# Designing a minibinder for an archaeal KRR1 KH domain protein

The target is the archaeal KRR1 small subunit processome component second KH domain-containing protein.

Target sequence, possibly a single domain: MQTVYIPKERLRRLKQDRGQVSRVEKLCNCKISIDTDNEFVEVSGEAYGEYTAKNIVYAFGRGFEMDLACKLSEMDYYFSSINLDEALSSEKRIKQVKARIIGESGRTKTYIEQVSGAKISIYGNTVSFIGRIEEINEAETAVNTLIDGGTHRLAYIKMEAAHRKNKADAKKAAF

Starting binder: MEQARAFVEILPLEKQENLLRILRNPSYRPKVKIEDDAAGLSSNPSDEEVEQLMAILREVIARKRAAQ

The predicted pose of the binder on its target:
């Protein structure tokens, strides 16, 4: 049995939509119990199914919709998260960095997702990623550059270079 | 170390092979999450921890292939 803690507002949304819970139970061959009062989810099943369902529920808790979160049941999809509380010293800087990652009209986030292929969720003080490992590597390169105070241009240059390297490496591995 | 082995042991063979491939690429190592705790955020594993995890993976993969 595994326990997953997610924000109360996300937990309520999950409880109100039993179809989404049943979907995860079927994907992972597990049973899910929601405790809204104590703000956790319990997952019971085979050990790998528990691990997989825990990752899906946790990703939902970080702001991903269930369609994307359920991709974590696939062997080549991964979840990664950056906690801005740990990375930055103040709420003012956290707010500034979140705005820089999103960009005007969401354009920065959209561009990072387009080049890398990863999906990004900014929820509370976390920046989270779902994708193949290469995709996450590229997206995190851009996001970490922005967190470190780099310009958007520098972030894109570094991400695009990582993208080209990963494409080159994938071509070599295919042979 | 015992926690890392327990984690590796629950994974299907394909997932174990994928994790080994990921760990062999130094560009990906800081981004791999090994911890499965409810509070668990990945740590930034040392080169020694990565080598130990890779050794565990090689051992487990070899055992599964031999058992077929």
């Amino acid at each position: 049995m595994q326990t997953v803690y997610i924000p109360k507002e996300r937990l309520r949304r999950l409880k109100q939509d039993r179809g989404q819970v049943s979907r995860v139970e079927k994907l992972c061959n597990c049973k899910i119990s929601i405790d809204t009062d104590n703000e956790f989810v319990e997952v019971s099943g085979e050990a790998y199914g528990e691990y997989t369902a825990k990752n899906i529920v946790y990703a939902f808790g970080r702001g991903f919709e269930m369609d994307l979160a359920c991709k974590l049941s696939e062997m080549d999809y991964y979840f990664s998260s950056i906690n801005l509380d740990e990375a930055l010293s103040s709420e003012k800087r956290i707010k500034q960095v979140k705005a820089r990652i999103i960009g005007e009209s969401g354009r920065t986030k959209t561009y990072i997702e387009q080049v890398s292929g990863a999906k990004i969720s900014i929820y509370g003080n976390t920046v989270s990623f779902i994708g193949r490992i290469e995709e996450i590597n590229e997206a995190e390169t851009a996001v970490n550059t922005l967190i470190d105070g780099g310009t958007h241009r520098l972030a894109y240059i570094k991400m695009e270079a990582a993208h080209r390297k990963n494409k080159a490496d994938a071509k070599k591995a295919a042979f | 170390m015992e926690q890392a082995r327990a984690f590796v042991e629950i994974l299907p063979l394909e997932k174990q092979e994928n994790l080994l491939r990921i760990l062999r690429n130094p560009s990906y190592r800081p981004k791999v999450k090994i911890e499965d705790d409810a509070a668990g955020l990945s740590s930034n594993p040392s080169d020694e921890e990565v080598e130990q995890l890779m050794a565990i993976l090689r051992e487990v993969i070899a055992r599964k292939r031999a058992a077929q």

All structures and binding outcomes here are computational predictions, not laboratory measurements.

## The binder's first two helices and connecting loop

What does P12W do in the loop after the binder's first helix?

Prediction: The mutant ranks far worse than its parent, the best design so far. P12 rests against target Y48 and M75, whereas with tryptophan the binder cannot be placed reliably. The loop may need proline's compact, rigid ring.

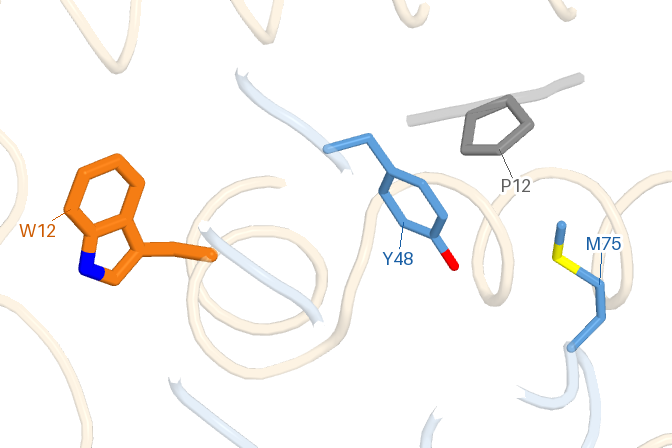
P12W overlaid on the parent's pose, with the old side chain gray, the new one orange, and target Y48 and M75 blue. In every panel, a dashed line is a polar contact in that particular model; the text counts only contacts that most of the models share.

How does K15F, in helix 2, fare?

Prediction: Predicted binding is sharply reduced. The lysine lies against target M75 and hydrogen-bonds to its backbone. Phenylalanine's side chain cannot make that bond, which may help explain why no dependable binding position emerges.

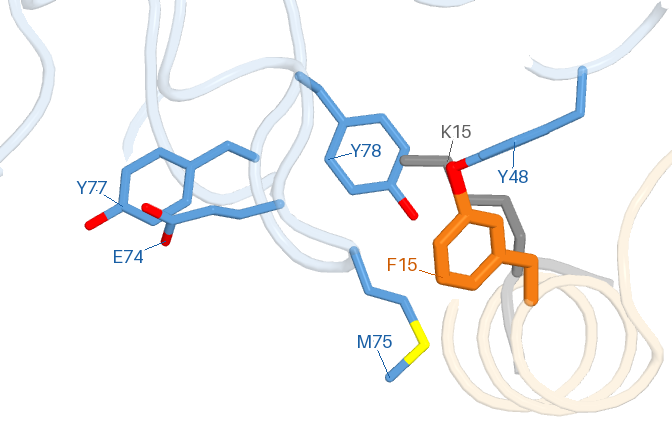
K15F among target Y48, M75 and Y78.

What follows from L11V/K33A, in the loop and helix 4?

Prediction: The modelled interface deteriorates. V11 keeps leucine's contact with target Y48, but A33 gives up a faint touch on target F79, S80 and S81. Binder K15 also loses its bond to the target's M75 backbone. Either change could be responsible.

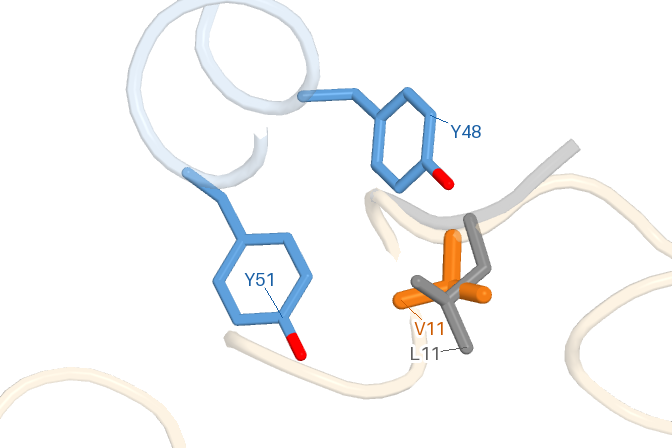
L11V beside target Y48 and Y51.

What if N18G removes a side chain from helix 2?

Prediction: Predicted binding is essentially unchanged, and the parent stays. The asparagine's hydrogen bond to the target's M75 backbone disappears, and glycine only grazes target Y78, so that bond seems dispensable.

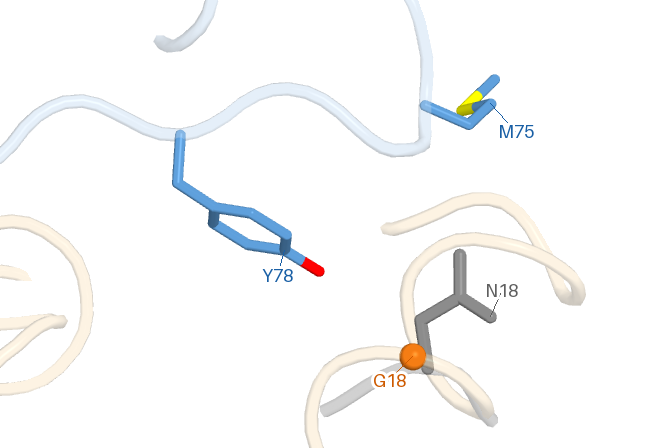
N18G near target M75 and Y78.

Where does F7M/K15R/N18T, spanning helices 1 and 2, rank?

Prediction: It scores far below the parent. Originally F7 lies on target Y51, while K15 and N18 both bond to the target's M75 backbone. The mutant has no trustworthy placement, and the three effects cannot be separated.

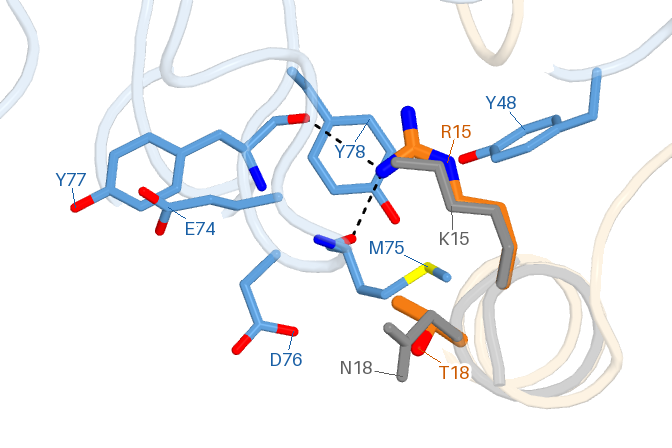
K15R and N18T near target Y48, M75 and Y78.

## The binder's third and fourth helices

What comes of Y28L in helix 3?

Prediction: The mutant ranks about level with the parent and is not kept. Tyrosine contacts target I133 and N137 and hydrogen-bonds to target N166. Leucine retains only the N137 contact, suggesting that the ring and hydroxyl are optional here.

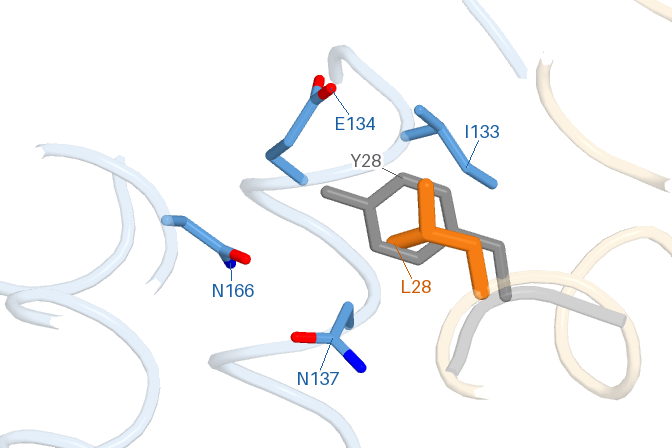
Y28L with target I133, N137 and N166.

How does K31R, which keeps a positive charge in helix 3, compare?

Prediction: Predicted affinity holds roughly steady, so the parent remains. Lysine lies along target N137 and E140, while the arginine mutant instead makes a backbone hydrogen bond with target S80, apparently an even trade.

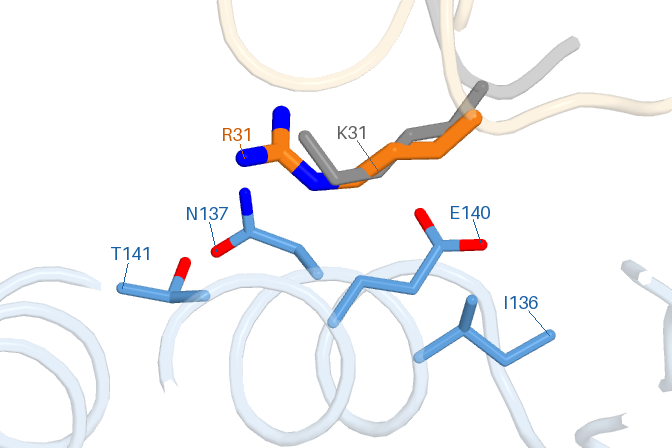
K31R near target I136, N137 and E140.

What happens when D36E lengthens an acidic side chain in helix 4?

Prediction: Predicted binding is about the same, and the change is left behind. Aspartate brushes target Y51 and K54, while glutamate finds no lasting partner. Binder S27 loses its backbone bond to target N137 at no evident cost.

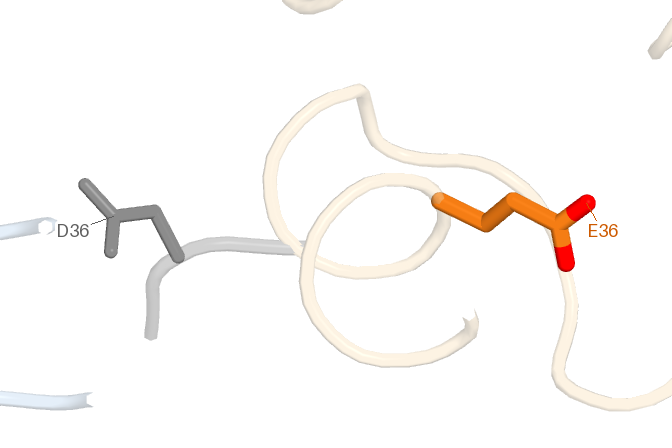
D36E, with the parent overlaid on the mutant's pose and no target residue near enough to draw.

And K31G, which removes a side chain from helix 3?

Prediction: The modelled interface improves, and this mutant becomes the parent. Lysine's packing against target N137 and E140 gives way to glancing contacts with target Y78, F79, S80, I133, I136 and E140. Binder E35 now leans on target Y78. Since arginine brought no gain, shedding bulk or freeing the backbone may let this region settle better.

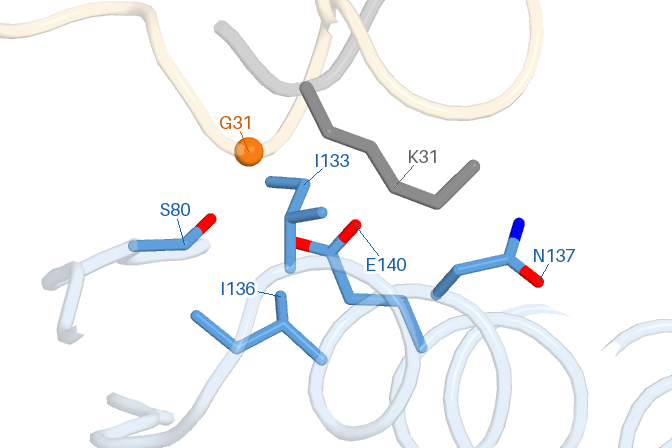
K31G surrounded by target S80, I133, I136, N137 and E140.

## Around the target's Y48, Y51 and M75

What is the effect of K15A/E35R, in helices 2 and 4?

Prediction: Predicted affinity decreases. K15 bonds to the target's M75 backbone and lies against M75 and Y78, but alanine scarcely reaches M75. R35 contacts target Y51 and Y78 without glutamate's hydrogen bond to Y51. Binder N18 also loses its bond to target M75, and binder V32 its contact with target Y78. The missing bonds plausibly matter, though neither change is isolated.

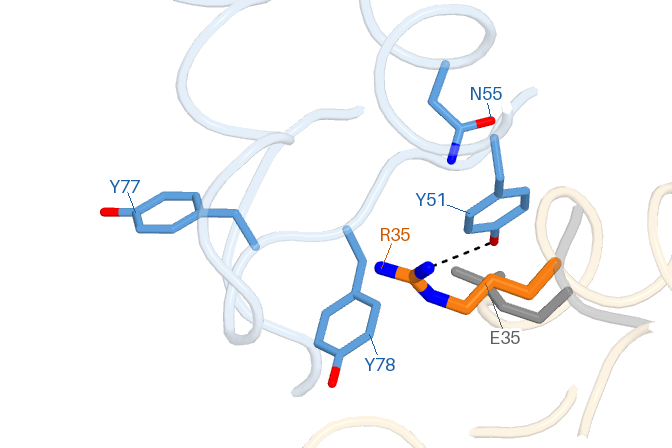
E35R beside target Y51, N55 and Y78.

How does F7L, in helix 1, perform?

Prediction: It ranks far worse. Leucine still meets target Y51, but the binder shifts, breaking the bond from its Y28 to target N166 and the contact of its V32 with target Y78. Packing between two aromatic rings may set the binder's orientation in a way leucine cannot.

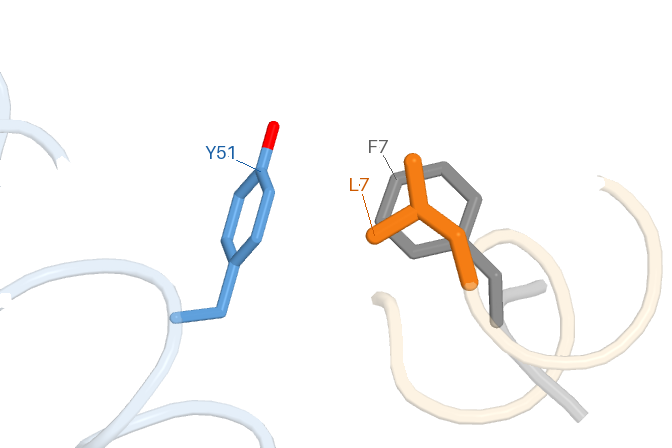
F7L against target Y51.

What about L11F/P12Y, which puts two aromatic rings in the loop?

Prediction: The modelled interface deteriorates severely. In the parent both residues touch target Y48, and P12 also touches target M75. The mutant's placement is uncertain. As with P12W, added bulk or the loss of proline may disturb the loop, although L11F could contribute.

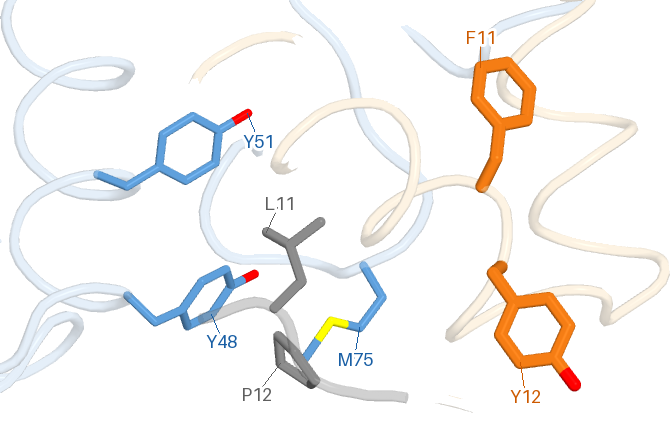
L11F/P12Y overlaid on the parent's pose, with target Y48, Y51 and M75.

## Helix 2 and the margins of the interface

What does Q16L/N18D/S27A do across helices 2 and 3?

Prediction: Predicted binding is improved, and all three changes carry forward. D18 trades asparagine's bond to the target's M75 backbone for packing and a hydrogen bond with target Y78, whose hydroxyl suits a carboxylate. Position 16 has no steady target contact either way, and A27 keeps serine's backbone bond to target N137.

Binder L19 gains contact with target Y78, and binder E35 gains packing on target Y51 as binder I10 loses it. The closer hold on Y78 may explain the gain, but leucine and alanine also favor helices, so no single change earns the credit.

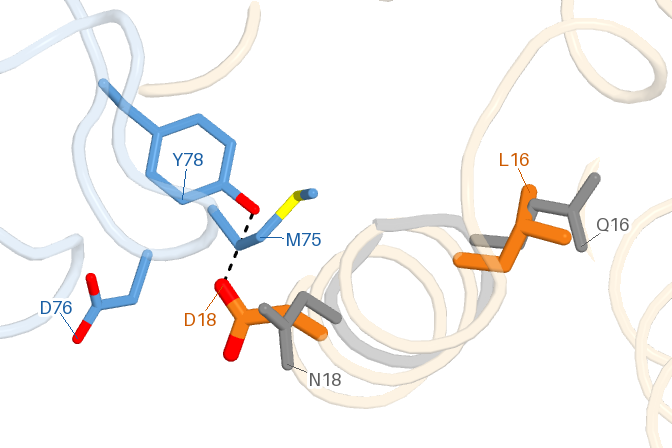
N18D and Q16L with target M75, D76 and Y78.

How does K15R fare by itself?

Prediction: It scores below the parent. Arginine keeps lysine's bond to the target's M75 backbone and its packing on M75 and Y78, and adds bonds to target Y51 and the Y77 backbone. These contacts do not explain the decline.

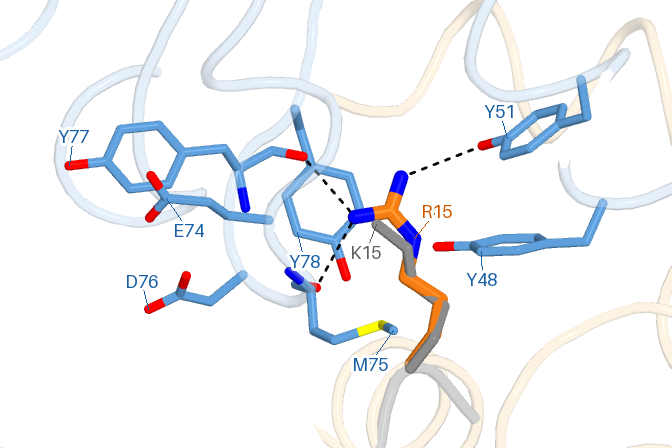
K15R among target Y51, M75, Y77 and Y78.

What results from D36Y/D47P, in helices 4 and 5?

Prediction: Predicted affinity increases, making this mutant the parent. Neither position holds a consistent target contact before or after, so direct interactions offer no explanation. Removing two negative charges or altering the binder's own fold might help.

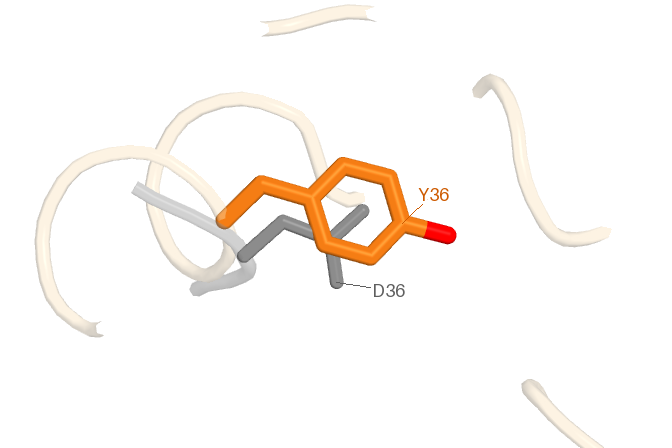
D36Y, with no target residue near enough to draw.

Where does K15Y/P30Y/I34L, spread over helices 2 to 4, land?

Prediction: It ranks about even with the parent and is not adopted. Y15 contacts target Y48, Y51 and M75 and hydrogen-bonds to Y51, giving up lysine's M75 backbone bond and Y78 contact. Y30 makes a backbone bond with target S80, which proline only skimmed. L34 keeps isoleucine's contact with target F79 and adds target N55 and Y58.

Elsewhere, binder K33 and A38 gain contacts with target S80 and Y51, respectively. Binder D18 and L19 lose their packing on target Y78, and binder E35 its bond to target Y51. The gains and losses may cancel.

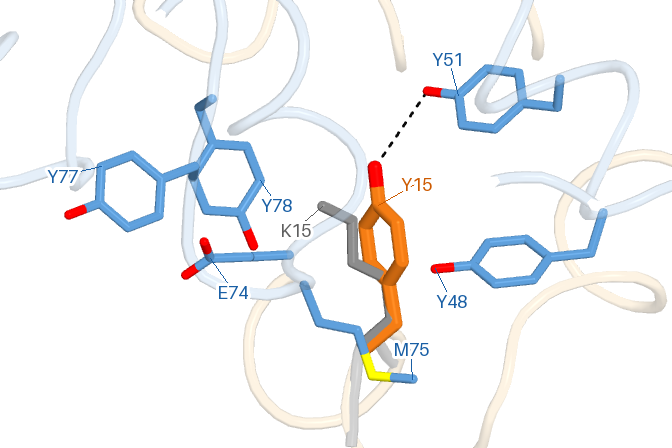
K15Y among target Y48, Y51, M75 and Y78.

## The whole interface

The best design carries Q16L/N18D/S27A/K31G/D36Y/D47P. It ranks far better than the start, and its interface is predicted with confidence.

Final binder: MEQARAFVEILPLEKLEDLLRILRNPAYRPGVKIEYDAAGLSSNPSPEEVEQLMAILREVIARKRAAQ

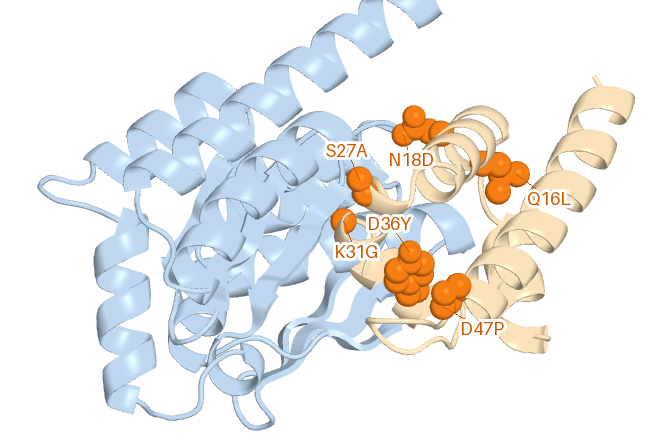
The final complex, with the target pale blue, the binder pale orange, and side chains that differ from the start as orange spheres.

The predictions favor an aromatic F7 against target Y51, with L11 and a compact P12 over target Y48. At binder position 15 they favor lysine, bonded to the target's M75 backbone. Phenylalanine and arginine each rank worse there, while tyrosine is tolerated alongside two other changes.

They also favor surrounding target Y78 with the binder's acidic D18 and E35 and hydrophobic L19, I22 and V32, with glycine nearby at 31. Binder R21 forms a salt bridge with target E134, though its value is untested, and position 28 accepts tyrosine or leucine. Away from the contacts, the pair Y36 and P47 is preferred to two aspartates.

The predictions argue against large rings in place of binder P12, leucine in place of F7, and assuming that extra hydrogen bonds make a better interface.